The target is a DUF1896 domain-containing protein from Bacteroidales.

Target sequence: MLEQFLNEHHPDRVNDTSFIVSRAEEALNVYADAIRNGSSHLDAENLASEILYNGLNFSTYDMIMEVLWNEFSDTIPQGLAERLAAILLGNTAVRKAFAQYRTDDGFDSTPEYDLLYTELTGTIRLVIEWNELPVLKARH

Starting nanobody, numbered sequentially along the chain: DVQLQESGGGLVQAGGSLRLSCAASGSVLDIVVMGWWRQAPGKEREFVARIIAAEYTELADSVKGRFTISIDSAENTLALQMNRLKPEDTAVYYCFAQDSDVYWGQGTQVTVSS

In silico complex, binder last:
């Protein structure tokens, strides 16, 4: 469950086995405690789910994918988007753009999301649609 | 801070083949765009080929069917295989990498004689 969610939404974290195991154990303990304290099955599931996905409901990867799909659909083939977004997660300019904001749970409902969306579009365009030769930099 | 070092340029007869290589200091698999531009004497630089995300390739129309761009992950190099060369392919070929900045090699001369 969590591993599949990370693979789909946080691919940079899918191999963090200790995080995955720790969260699963914490969520299981929250569920068991809720049942023992008289909570319904549904309430216990909701509490466990809240623990399991805490801090994972906003995805920087998903935001990059959304920008690629919405703004670059005529530039890049559909099959490239996942690979490209994974590389862009590690890109220094993209990371700097995200670092300007507190991108925790609920960030996609804030006005700052729209500012970041616009900045990411420009950042990614400079990286992948650049066709003009800048001043050459000789580096050793 | 990507450093690029080209090799493989030289003189070749028309109809011949040549393979250019570009060694990179960072992992070629993690660079968003790599590619080749060329500049013939008296002309502006022109796009030749690029590879995006080490997977998706685009070539200029003038070289499609003759040139192939690829990544060799084991050697950590970008390659340009140039076949059926024509005198108009004569140019200095520049490797480039686009990540957060644009990085260029110093160029390698390709001369195609008739």
């Amino acid at each position: 469950m969590l591993e599949q969610f990370l693979n789909e939404h946080h691919p940079d974290r899918v191999n963090d086995t200790s995080f995955i195991v720790s969260r699963a154990e914490e969520a299981l303990n929250v569920y068991a405690d809720a049942i023992r304290n008289g909570s319904s099955h549904l309430d216990a599931e909701n509490l466990a789910s809240e623990i399991l996905y805490n801090g994972l409901n906003f995805s920087t990867y998903d935001m990059i994918m959304e920008v690629l799909w919405n703004e670059f659909s005529d530039t890049i083939p559909q099959g490239l988007a996942e690979r490209l977004a994974a590389i862009l997660l590690g890109n220094t300019a993209v990371r700097k753009a995200f670092a300007q904001y507190r991108t925790d749970d609920g960030f996609d409902s804030t006005p700052e999301y729209d500012l970041l969306y616009t900045e990411l579009t420009g950042t990614i365009r400079l990286v992948i649609e650049w066709n003009e030769l800048p001043v050459l930099k000789a580096r050793h | 801070d990507v450093q690029l070092q080209e090799s493989g340029g030289g003189l070749v007869q028309a109809g011949g083949s040549l393979r250019l290589s570009c060694a990179a200091s960072g992992s070629v698999l993690d660079i968003v765009v790599m590619g080749w531009w060329r500049q013939a004497p008296g002309k502006e630089r022109e796009f030749v080929a690029r590879i995006i995300a080490a997977e998706y390739t685009e070539l200029a129309d003038s070289v499609k069917g003759r040139f192939t761009i690829s990544i060799d992950s084991a050697e950590n190099t970008l390659a340009l295989q140039m076949n059926r060369l024509k005198p108009e392919d004569t140019a200095v070929y520049y490797c480039f990498a686009q990540d957060s900045d644009v990085y260029w090699g110093q160029g390698t001369q390709v001369t195609v004689s008739s």

Every structure and outcome here is a computed prediction, not a measurement.

Problem: Is the binder with D99->T and Y103->D predicted to be tighter or looser than the starting design?

Solution: Looser, so the start remains the parent sequence. Both CDR3 positions are peripheral: T99 only grazes the target's L126 and V127, where D99 grazed N91 and V127, and D103 loses a faint touch on target R139. Elsewhere, the binder's V32 and A53 leave target L88 and L84, and its S100 drops a backbone contact with target T92. These losses may outweigh a new salt bridge from binder E55 to target R83.

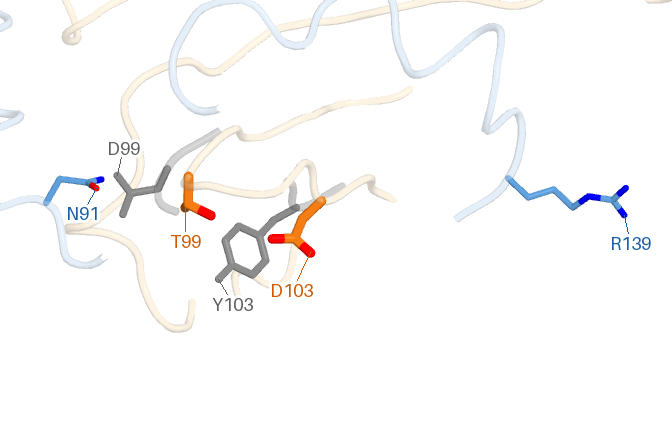
D99->T and Y103->D near target N91 and R139, with old side chains gray, new ones orange and target residues blue. Throughout, dashed lines are the polar contacts of just the one model drawn; a bond that most other predictions lack is treated as absent in the text.

Problem: Do I52->N and Y56->F enhance predicted affinity, reduce it or leave it alone?

Solution: They reduce it sharply, and the parent sequence stays. In CDR2, I52 rests on the target's helical L80, and Y56 covers target P77 and L80. The variant has no reliable placement, so its contacts are unknown. Polar asparagine seems a poor partner for leucine, though the lost tyrosine hydroxyl could also matter.

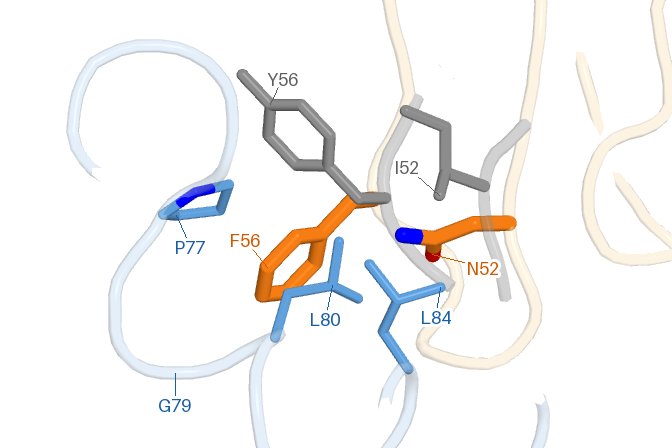
I52->N and Y56->F overlaid on the parent's pose, near target P77, L80 and L84.

Problem: With V32->P and D99->G, is the binder expected to bind more tightly than the parent sequence?

Solution: Yes, and this variant becomes the parent sequence. In CDR1, proline keeps valine's contacts with target L88 and V127 and adds I87. Its compact, rigid ring plausibly suits this hydrophobic patch, while G99 still only brushes target N91 and V127. Binder I52 gains target L84 and binder E55 pairs with target R83, although some framework packing disappears. Neither swap can take sole credit.

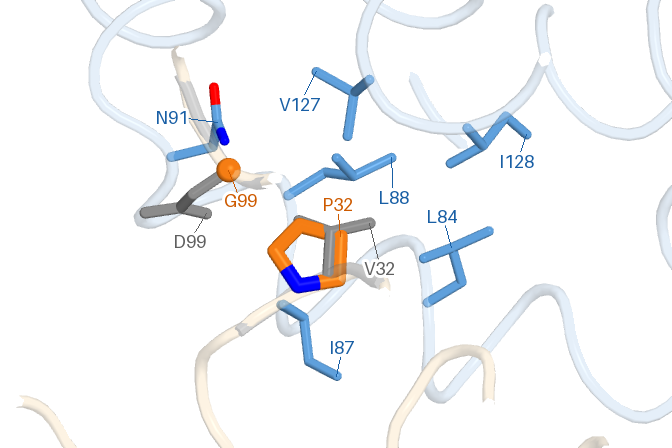
V32->P and D99->G beside target I87, L88, N91 and V127.

Problem: Can P32->D and A53->D be regarded as beneficial for predicted binding?

Solution: No, they are highly detrimental, and both are dropped. P32 sits against the target's I87, L88 and V127, while A53 in CDR2 nestles against target L80, R83 and L84. No dependable complex emerges. Burying carboxylates among these mostly greasy side chains probably costs too much, even with an arginine nearby.

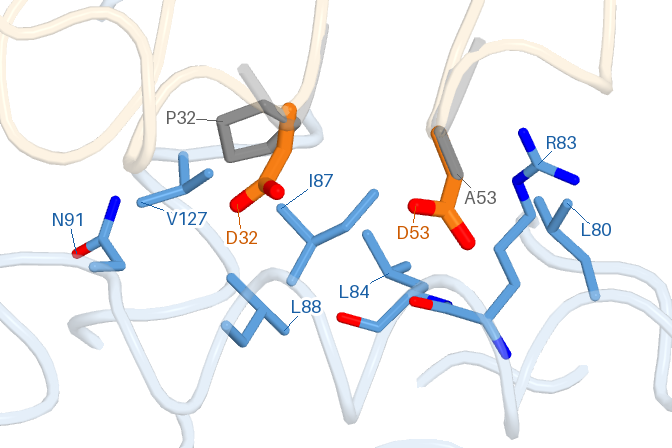
P32->D and A53->D overlaid on the parent's pose, near target L80, R83, L84, I87, L88 and V127.

Problem: Do L29->Y and I52->F loosen the binder's modelled hold on the target?

Solution: Yes, greatly, so the parent sequence stands. L29 in CDR1 merely skims target R83 and I87, whereas I52 fits among target I76, L80 and L84. The variant's position is too uncertain to read. Phenylalanine may be too bulky for that niche, but the tyrosine cannot be cleared of blame.

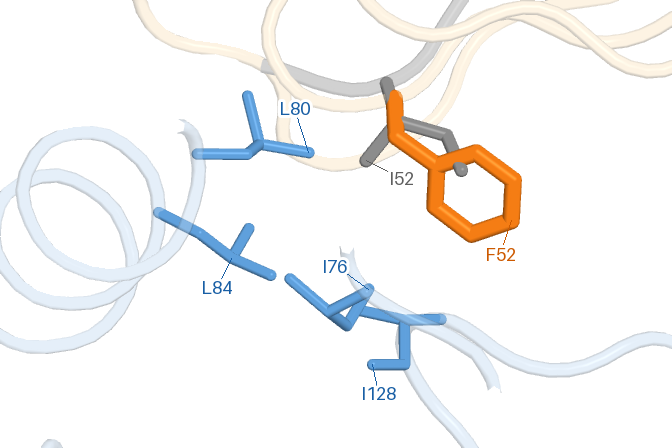
I52->F among target I76, L80, L84 and I128.

Problem: True or false: P32->G and S100->T weaken predicted binding.

Solution: True, by a wide margin, and neither is kept. Glycine removes the ring that meets target I87, L88 and V127, and threonine adds a branch where CDR3's S100 hydrogen-bonds to the backbone of target T92 and A93. With no trustworthy pose, lost packing and a floppier CDR1 are likely explanations, as is crowding in CDR3.

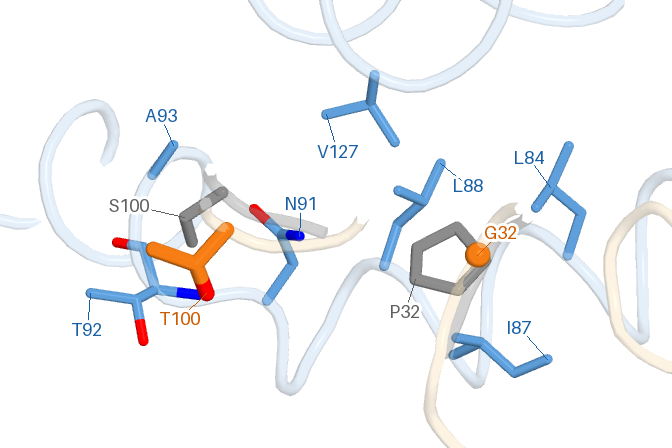
P32->G and S100->T overlaid on the parent's pose, near target I87, L88, T92, A93 and V127.

Problem: Is the variant with P32->I and A53->I predicted to be tighter or looser?

Solution: Far looser, leaving the parent sequence in place. Both swaps add hydrophobic bulk, at position 32 against target I87, L88 and V127, and at 53 against target L80, R83 and L84. The binder finds no convincing seat, suggesting that at least one site needs the right size and shape as well as a nonpolar side chain.

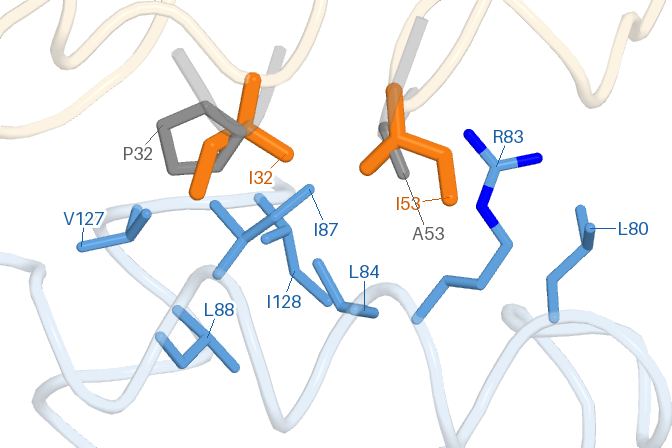
P32->I and A53->I facing target L80, R83, L84, I87, L88 and V127.

Problem: How should L29->S and Y56->Q be classed for their effect on predicted affinity?

Solution: As affinity-reducing, so they are set aside. S29 just brushes target I87 and loses leucine's slight contact with R83. Q56 keeps tyrosine's packing on target P77 and L80 and adds a hydrogen bond to the backbone of target T75. However, binder P32 leaves target L88 and binder I52 leaves target L84. An extra bond on an exposed loop apparently cannot repay lost hydrophobic packing.

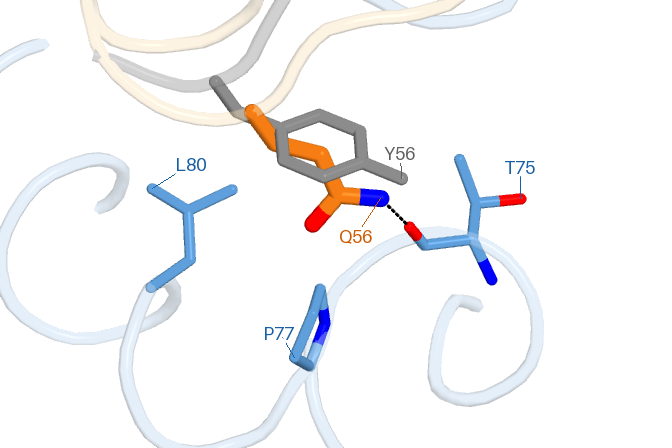
Y56->Q beside target T75, P77 and L80.

Problem: Is the binder with Q98->N and S100->H expected to bind more tightly than the parent sequence?

Solution: Yes, and it takes over as the parent sequence. In CDR3, Q98 hydrogen-bonds to the backbone of target L126 and packs against V127. The shorter N98 does both and also bonds to V127's backbone. H100 trades serine's backbone bonds with target T92 and A93 for packing on A93. Binder V33 now reaches target V127, though binder A53 loses a backbone hydrogen bond to target R83. A snugger fit around the target's V127 may explain the gain.

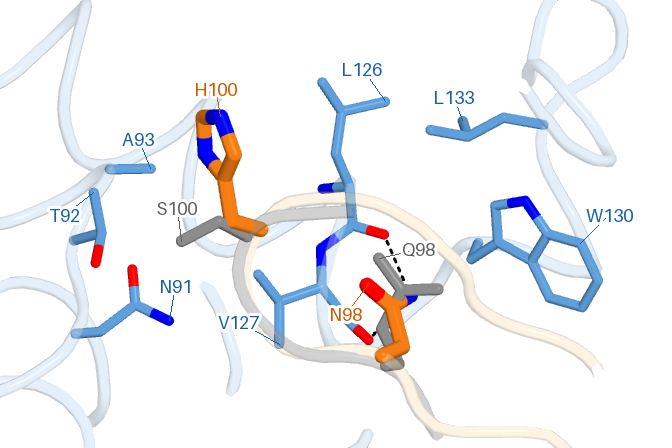
Q98->N and S100->H near target T92, A93, L126 and V127.

Problem: Are D101->H and Y103->T beneficial for modelled engagement of the target?

Solution: No, they are about neutral, and the parent sequence is retained. Neither CDR3 position has a lasting contact before or after, which probably explains the tolerance. Binder A53 regains its bond to target R83, while binder H100 slips off target A93.

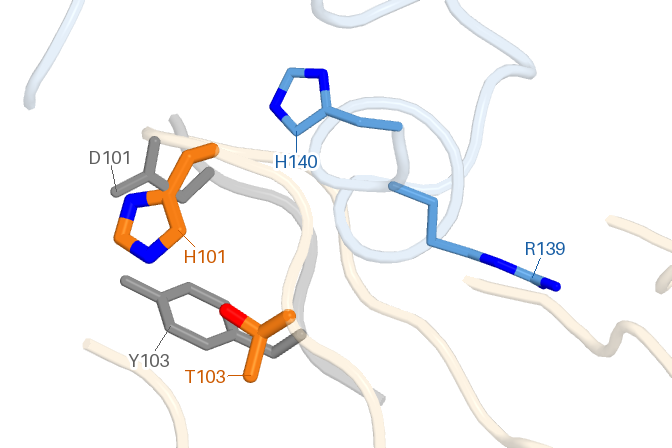
D101->H and Y103->T with target R139 and H140.

Problem: Do E55->D and D101->E reduce the binder's predicted grip?

Solution: No, it is essentially unaffected, so the swaps are not adopted. In CDR2, D55 reproduces glutamate's packing on target L80 and R83 and its salt bridge to R83. Either acid seems able to reach the flexible arginine. Position 101 still makes no stable contact.

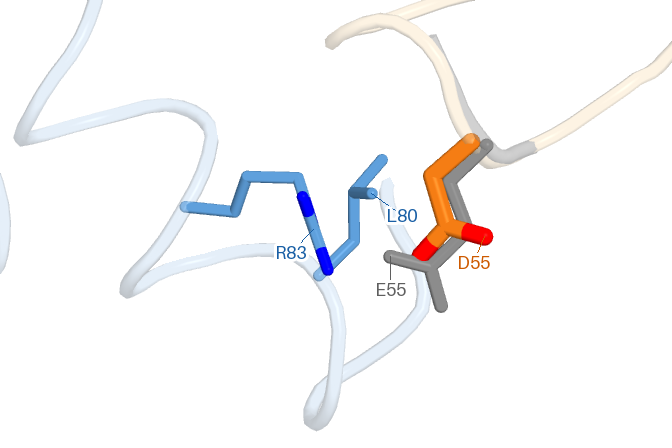
E55->D beside target L80 and R83.

Problem: True or false: V33->T and H100->S make the binder weaker in the prediction.

Solution: True, and the parent sequence is unchanged. V33 in CDR1 packs against target V127, but the more polar threonine only grazes V127 and I128. S100 gives up histidine's packing on target A93 without recovering serine's earlier hydrogen bonds. Binder W37 and F96 also leave target W130, and binder G99 loses a backbone bond to target N91. W37's new contact with target L133 and the return of binder A53's bond to target R83 apparently cannot compensate.

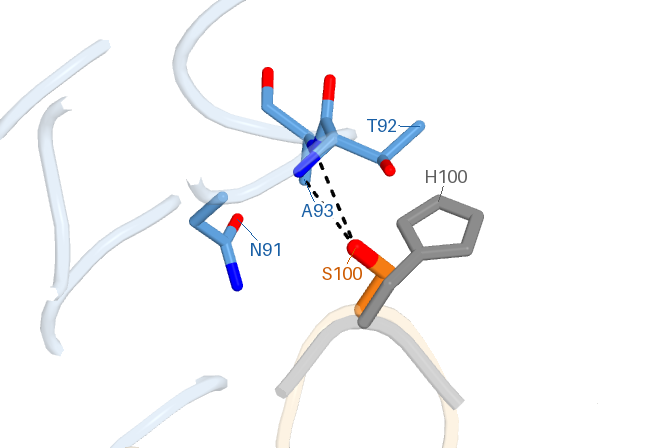
H100->S beside target N91, T92 and A93.

Problem: Do A53->E and Y56->V give a tighter or a looser predicted complex?

Solution: A much looser one, and both are discarded. Glutamate puts size and charge where alanine tucks against target L80, R83 and L84, and valine shortens the side chain covering target P77 and L80. No credible pose results. Every variant enlarging position 53 has fared badly, hinting at limited room, though each carried a second swap.

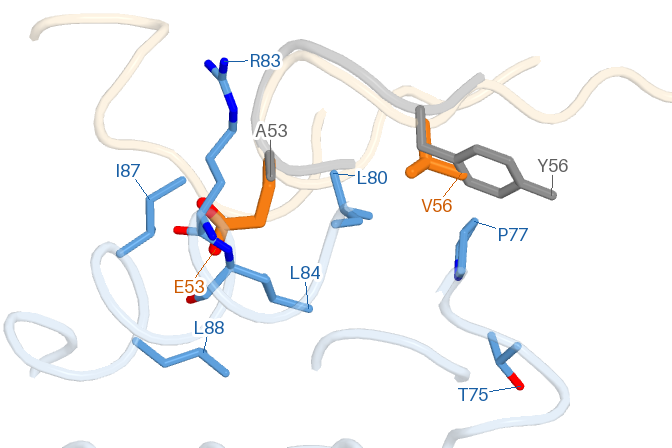
A53->E and Y56->V overlaid on the parent's pose, near target P77, L80, R83 and L84.

Problem: Are I52->L and Y56->H affinity-enhancing, affinity-reducing or neutral in the model?

Solution: Roughly neutral, so the parent sequence stays. L52 keeps target L80 but loses isoleucine's contacts with I76 and L84. H56 lies against target P77 and L80 as tyrosine did. An aliphatic side chain and a flat ring seem sufficient to preserve this patch.

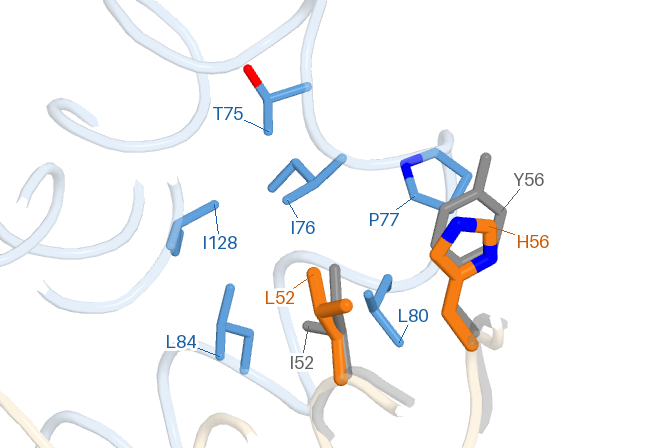
I52->L and Y56->H near target I76, P77, L80 and L84.

Problem: With G99->D and D101->E, is binding predicted to be tighter than in the parent sequence?

Solution: Yes, making this the new parent sequence. The restored D99 forms the same backbone hydrogen bond to target N91 as glycine, and E101 remains without a stable partner, so these contacts do not explain the gain. D101->E appeared earlier in a neutral pair, which points tentatively to position 99, where aspartate might steady CDR3.

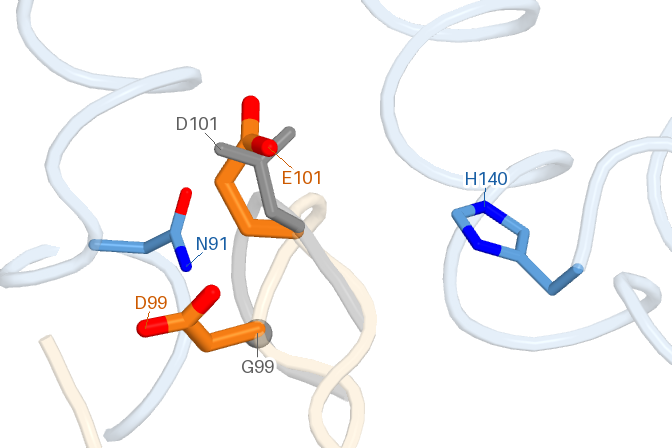
G99->D and D101->E with target N91 and H140.

Problem: Can V33->I and F96->D be considered helpful for predicted binding?

Solution: No, they are very harmful, and neither is carried forward. I33 packs on target I128 instead of V127, and D96 hardly reaches target W130, which CDR3's phenylalanine lay against. Binder P32 also loses target L88, and binder R50 loses its hydrogen bond to the backbone of target I128. Exchanging an aromatic partner for a charge is a likely cost, and the larger isoleucine may displace its neighbours.

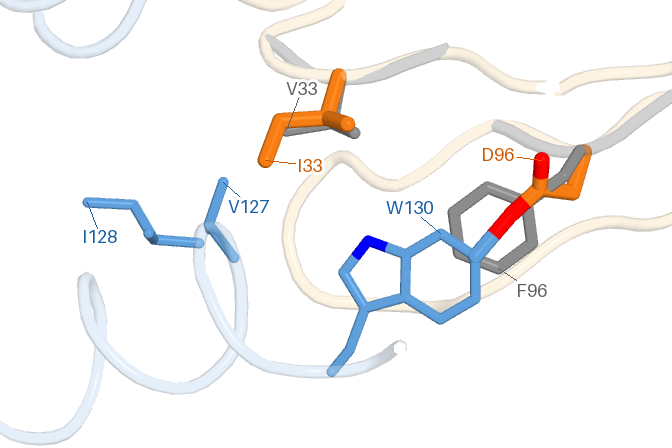
V33->I and F96->D near target V127, I128 and W130.

The best design overall carries V32->P, Q98->N, S100->H and D101->E, and is predicted to bind far better than the start: DVQLQESGGGLVQAGGSLRLSCAASGSVLDIPVMGWWRQAPGKEREFVARIIAAEYTELADSVKGRFTISIDSAENTLALQMNRLKPEDTAVYYCFANDHEVYWGQGTQVTVSS

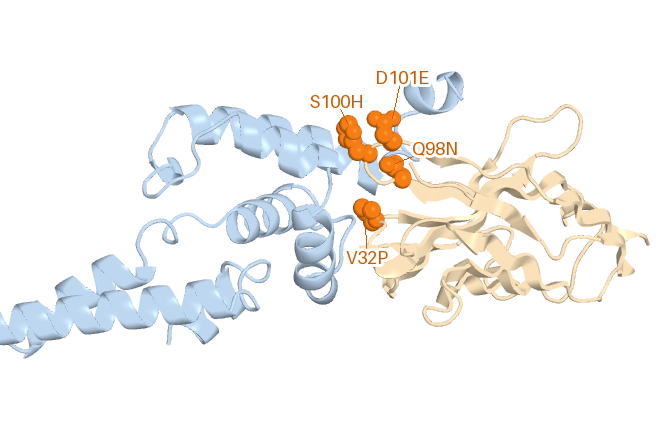
The final complex, with the target pale blue, the binder pale orange and side chains that differ from the start as orange spheres.

The predictions favor close hydrophobic packing on the target's helices. Around target I87, L88 and V127, they prefer a compact proline at binder position 32 and valine at 33. Around target P77, L80 and L84, they favor isoleucine or leucine at 52, a small alanine at 53 and tyrosine or histidine at 56. The target's W130 is covered by the binder's W37, F96, V102 and W104, and in the final model binder H100 packs against target A93, T123, L126 and V127.

The favored polar contacts are an acid at binder position 55 for target R83, binder R50 and N98 bonding to the target backbone from L126 to I128, and binder D99 bonding through the backbone to target N91. Binder positions 101 and 103 look permissive. Since every swap came paired, individual effects remain inferences, but the predictions argue against charges at 32, 53 or 96, extra bulk at 33, 52 or 53, and gaining a peripheral hydrogen bond at the expense of central packing.